How does a binder hold on to a surface that offers it so little to hold? The target is a toxin of the RelE family, from a toxin-antitoxin system in Nocardioidaceae, and the chosen site is mostly helix, lined with alanines. Alanine is greasy but short, so a binder must bring much of the shape itself. Scattered among the alanines are a few charged residues, and beside them runs a glycine-containing loop whose exposed backbone can hydrogen-bond. The binder is a nanobody, which meets the site mainly through its three variable loops, CDR1, CDR2 and CDR3. Every structure and every outcome below is computed by modelling the complex and judging its interface; nothing has been measured.

Target sequence: MKTEPHISGSAQNDIAHALEWSFETFGAAAEARYAALVAAAIAHAAQGPDGLGFKKRAELPGDVLSWHLSQSIMHSAGGRVRKPRHVLICRWVGDQLQVARLLHEVQDPALNFDPTTDWA

Starting binder sequence: QVQLVESGGGSVQAGGSLRLSCAASGVTFSILRMGWFRQAPGKQREFVAAIHLLINISYYADSVKGRFTITRDNAKNTMYLQMDSLKPEDTAVYYCNAVGDGDGGSVEEYWGQGTQVTVSS

Residue numbers simply count along each chain. In the starting model, binder F37 and F47, both framework residues, pack against target F23, while the variable loops cover the alanines and the loop at 76 to 79. Each step tests mutations on the best design so far, called the baseline.

The first step combines R to I at position 33 in CDR1 with I to L at position 55 in CDR2. In the baseline, R33 forms a salt bridge with target E31, and I55 packs against target A39. Together, these mutations within the binding region are predicted to disfavor binding to the target strongly. The model no longer settles on a trustworthy pose, so no new contacts can be read. Isoleucine carries no charge to pair with E31, which probably contributes. The baseline stays as it was.

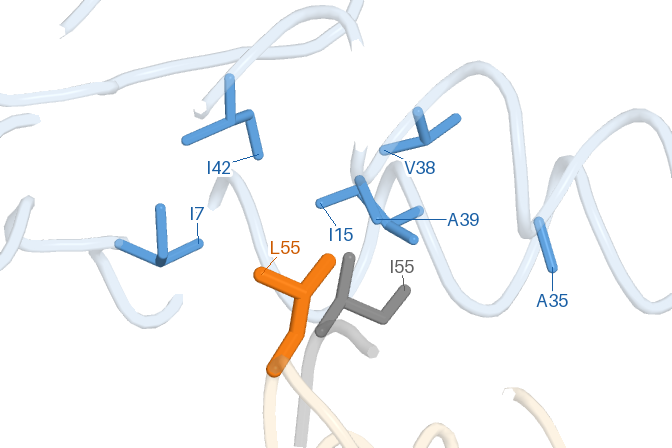
I to L at position 55, with the old side chain in gray, the new one in orange and target residues I7, I15, A35, V38, A39 and I42 in blue. These views use one predicted model apiece and draw its polar contacts as dashes; the text follows the consensus of the predictions, so the two can differ.

The next step makes four mutations: L to K at 54, I to N at 55 and Y to T at 59, all in CDR2, and D to Y at 101 in CDR3. L54 packs on target A36 and A39, and I55 on A39. Y59 packs on A16 and L19 and hydrogen-bonds to E31, while the D101 side chain hydrogen-bonds to the backbone of G78. The quadruple mutant yields a binder predicted to grip the target far less firmly than the baseline. Again the pose is unreliable. Polar replacements for greasy side chains likely suit the alanines poorly, but four changes at once hide the main culprit. None is kept.

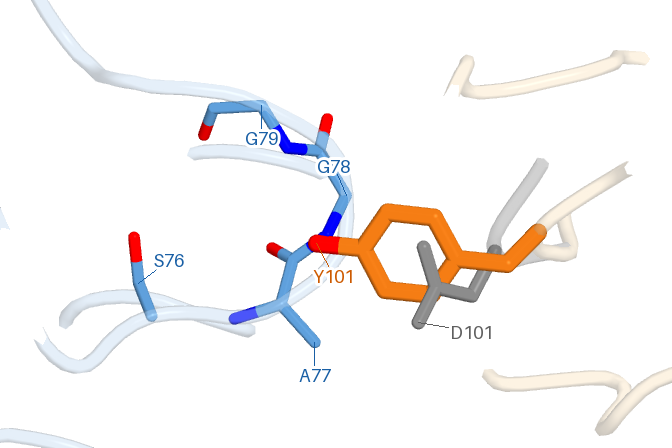
D to Y at position 101, the variant laid onto the earlier design's pose, near target S76, A77, G78 and G79.

Now L to M at position 54 is paired with S to N at position 106 in CDR3. L54 still packs on target A36 and A39; S106 only brushes G78. Per the model, binding after this pair, relative to the baseline, moves neither up nor down. M54 lightly touches A39 and A77, N106 finds no lasting partner, and the backbone pairing between binder G105 and target G79 disappears. Leucine and methionine are similar in size and greasiness, which may explain the small effect. The baseline is unchanged.

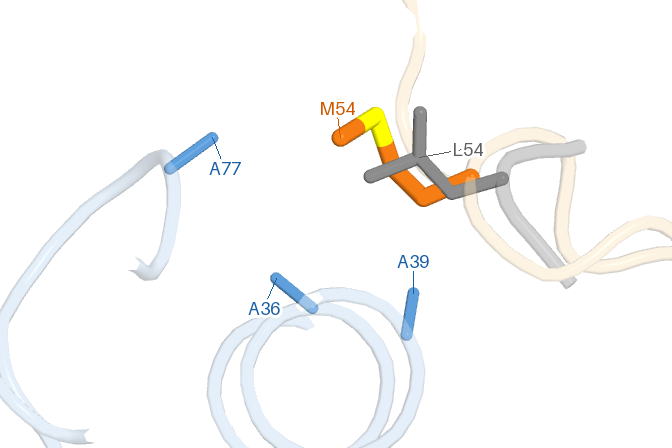
L to M at position 54, near target A36, A39 and A77.

Four mutations come next: H to V at 52 in CDR2, and D to A at 101, S to R at 106 and V to L at 107 in CDR3. H52 packs on target L19 and A35 and hydrogen-bonds to E31. D101 bonds to the G78 backbone, S106 grazes G78, and V107 packs on A29, R33 and G78. Computed for the four together: tighter binding to the target. V52 lightly touches L19, A35 and A39, A101 grazes A77, R106 still grazes G78, and L107 packs on R33 and G78. Elsewhere, I55 reaches I42 and the G105 backbone pairs with that of G78. Two polar contacts are gone, so the contacts alone don't explain the gain, and no single mutation can claim it. All four enter the new baseline.

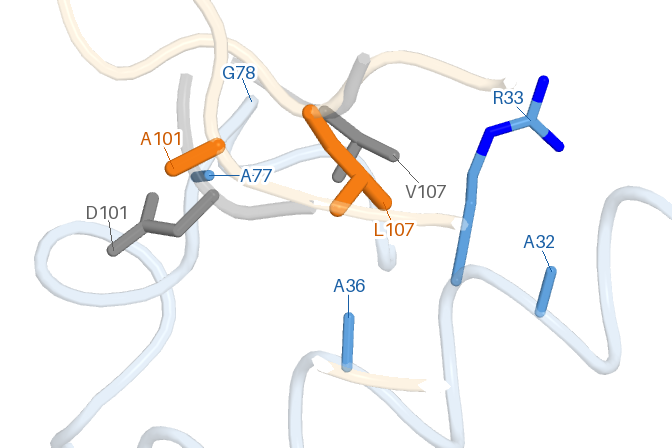
V to L at position 107 and D to A at position 101, the old binder laid onto the new pose, near target A32, R33, A36, A77 and G78.

At the tip of CDR3, this step changes G to N at 105 and R to T at 106. G105 has no side chain and pairs through its backbone with target G78; R106 only skims G78. Grafting the two mutations onto the baseline is predicted to leave its grip on the target unchanged. N105 packs on A77, its side chain bonds to the backbones of S76 and G78, and its own backbone pairs with G78 and G79; T106 still skims G78. Why these added contacts bring no gain isn't clear from the model. The pair is not carried forward.

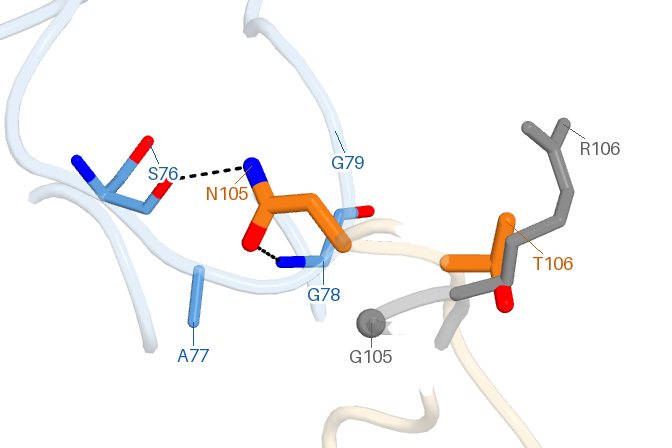
G to N at position 105 and R to T at position 106, the old binder laid onto the new pose, near target S76, A77, G78 and G79.

Two CDR2 positions change here: V to W at 52 and Y to N at 59. V52 lightly touches target L19, A35 and A39, while Y59 packs on A16 and L19 and hydrogen-bonds to E31. These mutations within the binding region are predicted to disfavor binding to the target strongly. No dependable pose emerges. Asparagine lacks tyrosine's aromatic ring and tryptophan is much bulkier than valine; either could be to blame. The baseline stands.

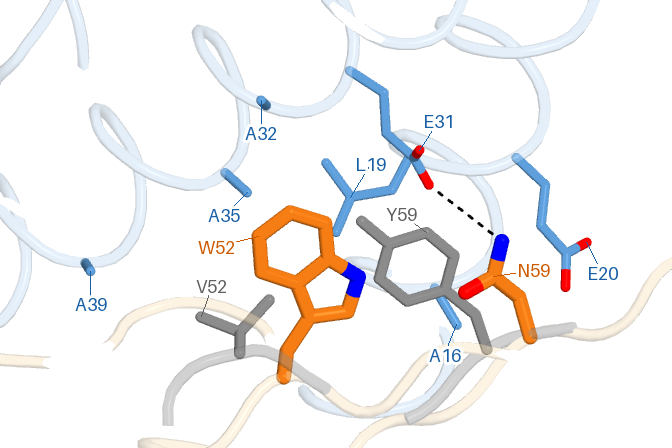
V to W at position 52 and Y to N at position 59, near target A16, L19, E20, E31, A32, A35 and A39.

This step pairs I to V at position 55 with L to R at position 107. I55 packs on target I7 and I42, and L107 on R33 and G78. The double mutant yields a binder predicted to grip the target far less firmly than the baseline, with its placement left uncertain. An arginine at 107 would bring a second positive charge close to target R33, and that repulsion is a plausible cause. Neither mutation is retained.

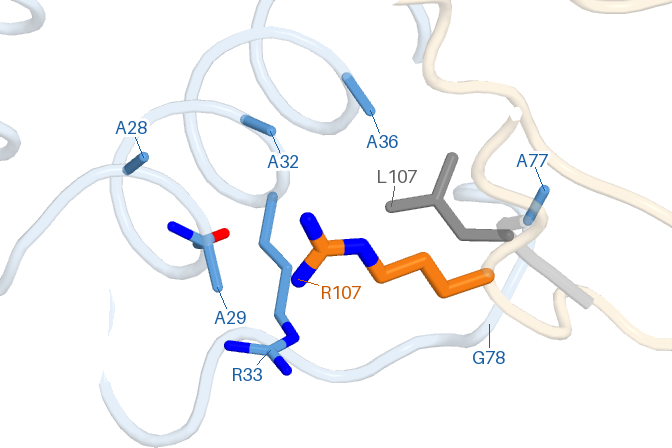
L to R at position 107, the variant laid onto the earlier design's pose, near target A28, A29, A32, R33, A36, A77 and G78.

Next come N to D at position 56 and I to Q at position 57, neighbors in CDR2. N56 has no lasting contact with the target, while I57 packs on target Q12. Per the model, binding after this pair, relative to the baseline, moves sharply downward. The complex can't be placed with confidence. Glutamine swaps a greasy side chain for a polar one, a likely loss at 57, though D56 may share the blame. The baseline remains.

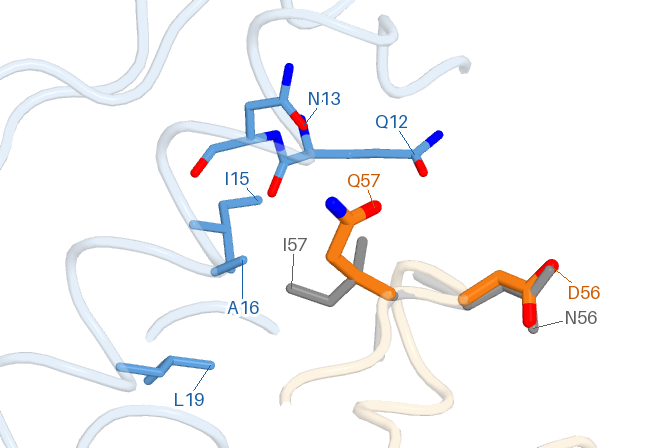
I to Q at position 57 and N to D at position 56, the variant laid onto the earlier design's pose, near target Q12, N13, I15, A16 and L19.

Position 57 returns with I to V, joined by G to N at position 105. I57 packs on target Q12, and the G105 backbone pairs with that of G78. Computed for this pair: tighter binding to the target. V57 packs on both Q12 and I15, while N105 keeps the backbone pairing and adds packing on A77. Valine stays greasy in a smaller form, which may suit this spot, but the two contributions aren't separated. Both join the baseline.

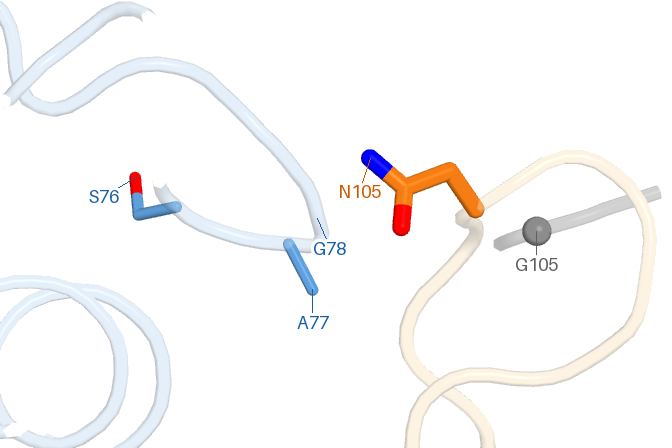
G to N at position 105, the old binder laid onto the new pose, near target S76, A77 and G78.

Four mutations span two loops: L to I at 32 and R to N at 33 in CDR1, and N to R at 56 and Y to Q at 59 in CDR2. L32 grazes target A36 and A77, R33 holds its salt bridge with E31, and N56 grazes Q12. Y59 packs on A16, L19, E20 and E31 and hydrogen-bonds to E31. Grafting all four onto the baseline is predicted to loosen its grip on the target greatly. The pose is lost. Uncharged asparagine can't replace the salt bridge and glutamine has no ring, so both may matter. The baseline is kept.

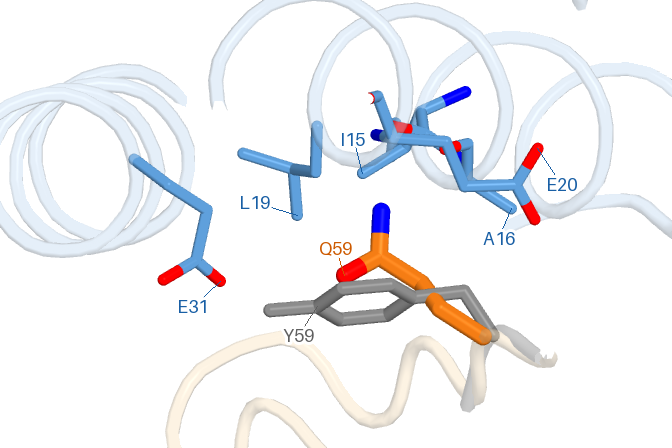
Y to Q at position 59, the variant laid onto the earlier design's pose, near target I15, A16, L19, E20 and E31.

Here L to E at position 54 accompanies Y to S at position 59. L54 packs on target A39; Y59 has the broad contacts just described. These mutations within the binding region are predicted to disfavor binding to the target. E54 only grazes A39, and S59 retains just the packing on A16. R33 now also packs on E31, but a salt bridge from binder K65 to target E20 is lost. Serine is far smaller than tyrosine, which fits the thinner contact. The baseline doesn't change.

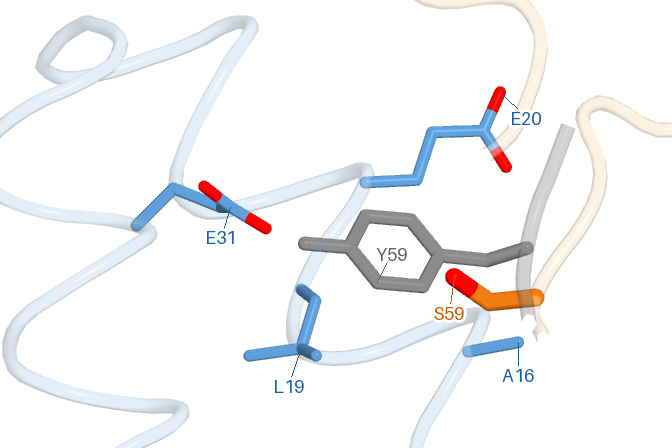
Y to S at position 59, near target A16, L19, E20 and E31.

Y to K at position 59 is now tried with L to V at position 107. Y59 keeps its broad contacts with A16, L19, E20 and E31, and L107 packs on target A32, R33, A77 and G78. The pair yields a binder predicted to grip the target far less firmly than the baseline, and no reliable contacts can be read. Lysine's positive charge might have attracted E20 and E31, but it lacks an aromatic ring, whose loss probably costs more. The share due to V107 is unknown. Both are dropped.

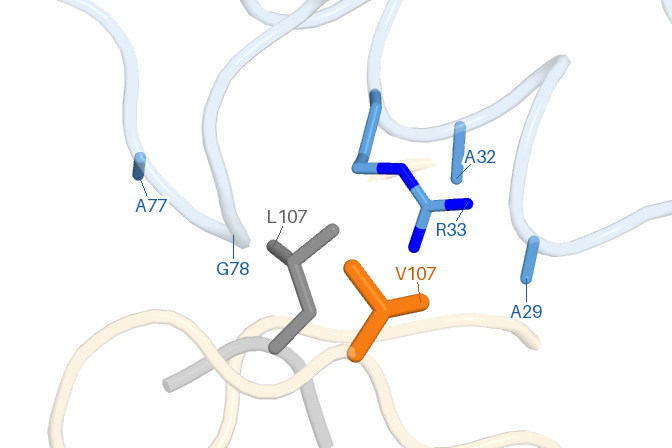
L to V at position 107, near target A29, A32, R33, A77 and G78.

In CDR1, L to N at position 32 joins R to H at position 33. L32 grazes target A36 and A77, and R33 bridges to E31. Per the model, binding after this pair, relative to the baseline, moves downward. N32 brushes only A77 and H33 only A35, while N105 loses both its packing on A77 and its backbone pairing with G78. Histidine is usually much less charged than arginine, so a weaker attraction to E31 is likely. The baseline holds.

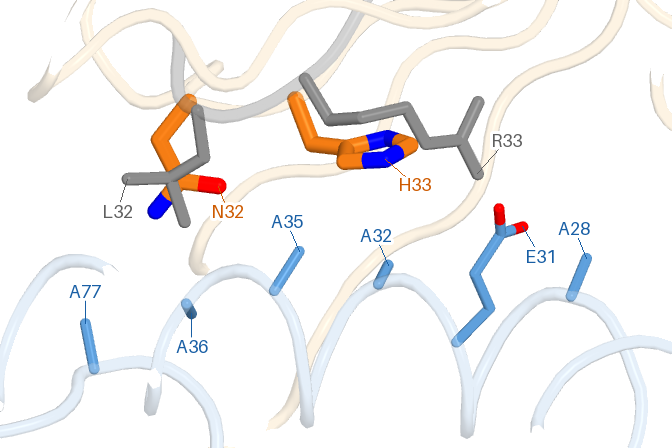
R to H at position 33 and L to N at position 32, near target A28, E31, A32, A35, A36 and A77.

Two greasy residues now change shape: L to I at position 32 and V to I at position 99 in CDR3. L32 grazes target A36 and A77, and V99 packs on A32. Computed for this pair: tighter binding to the target. I32 packs on A35 and A36, I99 on A28 and A32, and L107 adds A29. In exchange, I55 loses I42 and N105 its backbone pairing with G78. Fuller greasy contact with the alanines may outweigh those losses. Both mutations enter the baseline.

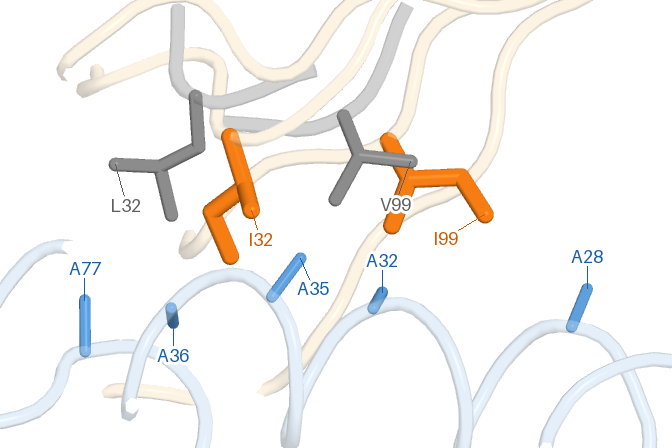
L to I at position 32 and V to I at position 99, near target A28, A32, A35, A36 and A77.

The following step reverts I to L at position 32 and adds N to D at position 105. I32 packs on target A35 and A36; N105 packs on A77, and its side chain bonds to the G78 backbone. Grafting the pair onto the baseline is predicted to loosen its grip on the target. L32 packs on A36 alone, and D105 keeps only a backbone pairing with G79. Aspartate is close to asparagine in size but negatively charged, which may matter here, though both positions lose contact. The baseline persists.

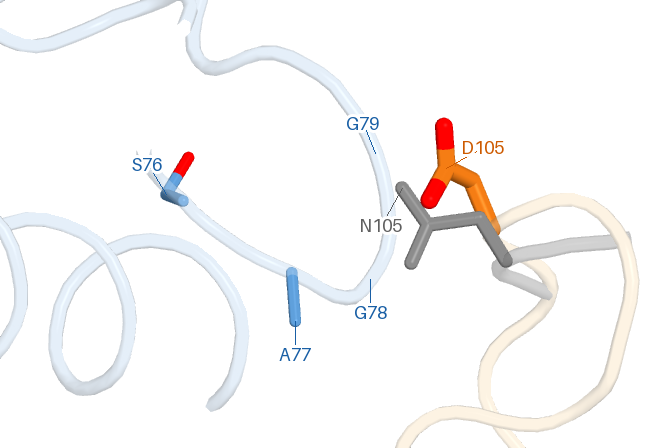
N to D at position 105, near target S76, A77, G78 and G79.

CDR3 takes two mutations: A to L at position 101 and L to S at position 107. A101 grazes target A77 and G78, and L107 packs on A29, R33 and G78. These mutations within the binding region are predicted to disfavor binding to the target strongly. L101 does pack on A77, and I55 regains I42, but S107 has no lasting contact and N105 loses A77 and G78. Small, polar serine can't fill leucine's role, a likely part of the cost. Neither is adopted.

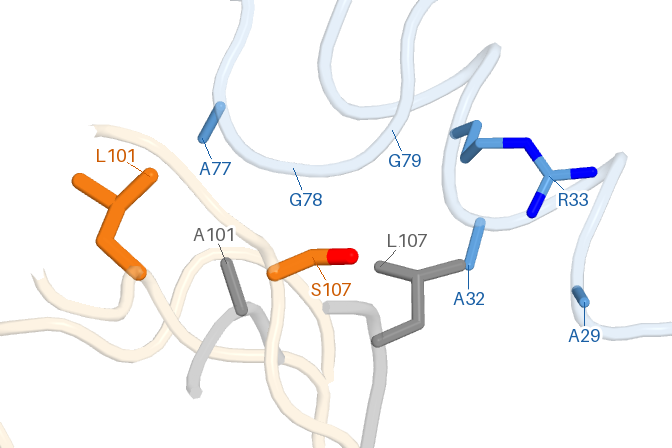
L to S at position 107 and A to L at position 101, near target A29, A32, R33, A77, G78 and G79.

Two earlier changes are now undone together: V to I at position 57 and I to V at position 99. V57 packs on target Q12 and I15, and I99 on A28 and A32. The double reversion yields a binder predicted to grip the target less firmly than the baseline. I57 packs only on Q12, and V99 only on A32. Valine is smaller than isoleucine, which fits the lost reach at 99; the contacts don't say why the larger residue reaches less at 57. The baseline is retained.

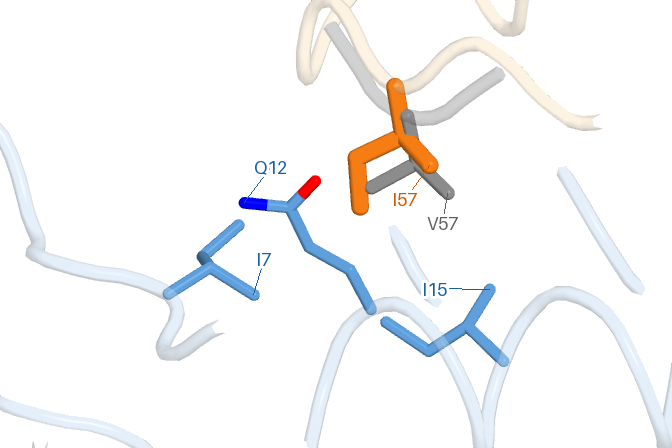
V to I at position 57, near target I7, Q12 and I15.

L to E at position 54 comes back, this time with S to A at position 58, also in CDR2. L54 packs on target A39, and S58 grazes A16. Per the model, binding after this pair, relative to the baseline, moves upward. E54 still packs on A39 and A58 still grazes A16, so the listed contacts don't explain the gain. Both mutations are carried forward.

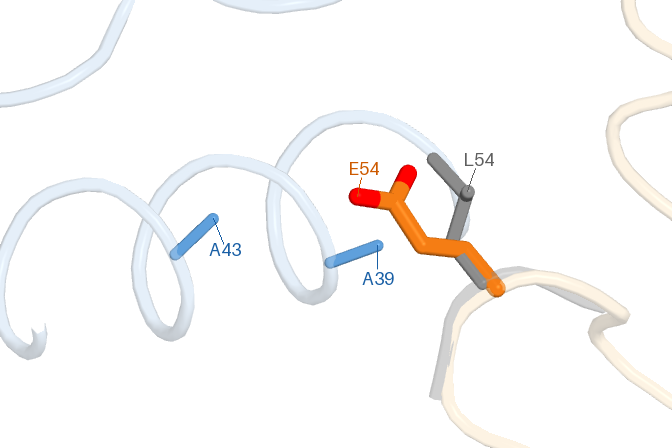
L to E at position 54, near target A39 and A43.

That last design is the best overall, and it is predicted to bind far better than the starting one.

Final binder sequence: QVQLVESGGGSVQAGGSLRLSCAASGVTFSIIRMGWFRQAPGKQREFVAAIVLEINVAYYADSVKGRFTITRDNAKNTMYLQMDSLKPEDTAVYYCNAIGAGDGNRLEEYWGQGTQVTVSS

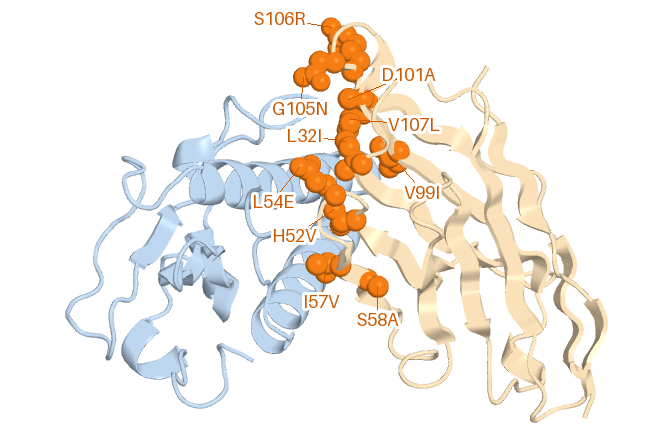
The whole final complex, with the target in pale blue, the binder in pale orange and the side chains that differ from the start as orange spheres.

What does this target want from a binder? The predictions favor an arginine at 33, facing target E31, and a tyrosine at 59, which packs on A16, L19 and E20 and hydrogen-bonds to E31. Every replacement tried at either position came in a weaker design, though always alongside other mutations. Against the alanines, they favor greasy side chains of fitted size: isoleucine at 32 and 99, valine at 52 and 57, and leucine at 107, where arginine, serine and valine all appeared in much weaker designs. Isoleucine at 55 also belongs to this greasy patch, and none of its replacements came in a better design.

Near the target's loop, a small alanine at 101 and an asparagine at 105 look best, with the asparagine reaching the G78 backbone; the aspartate tried at 105 came in a weaker design. Position 54 is more tolerant: glutamate appears in both a weaker and a stronger design, so its partners seem to matter. F37 and F47, packed on target F23, were never varied, so their importance is untested. The things to avoid are losing the charge at 33 or the ring at 59, placing polar groups at 57 or 107, and putting bulk at 52 or 101. Because mutations were always tested in groups, these remain leanings of the model, not proven rules.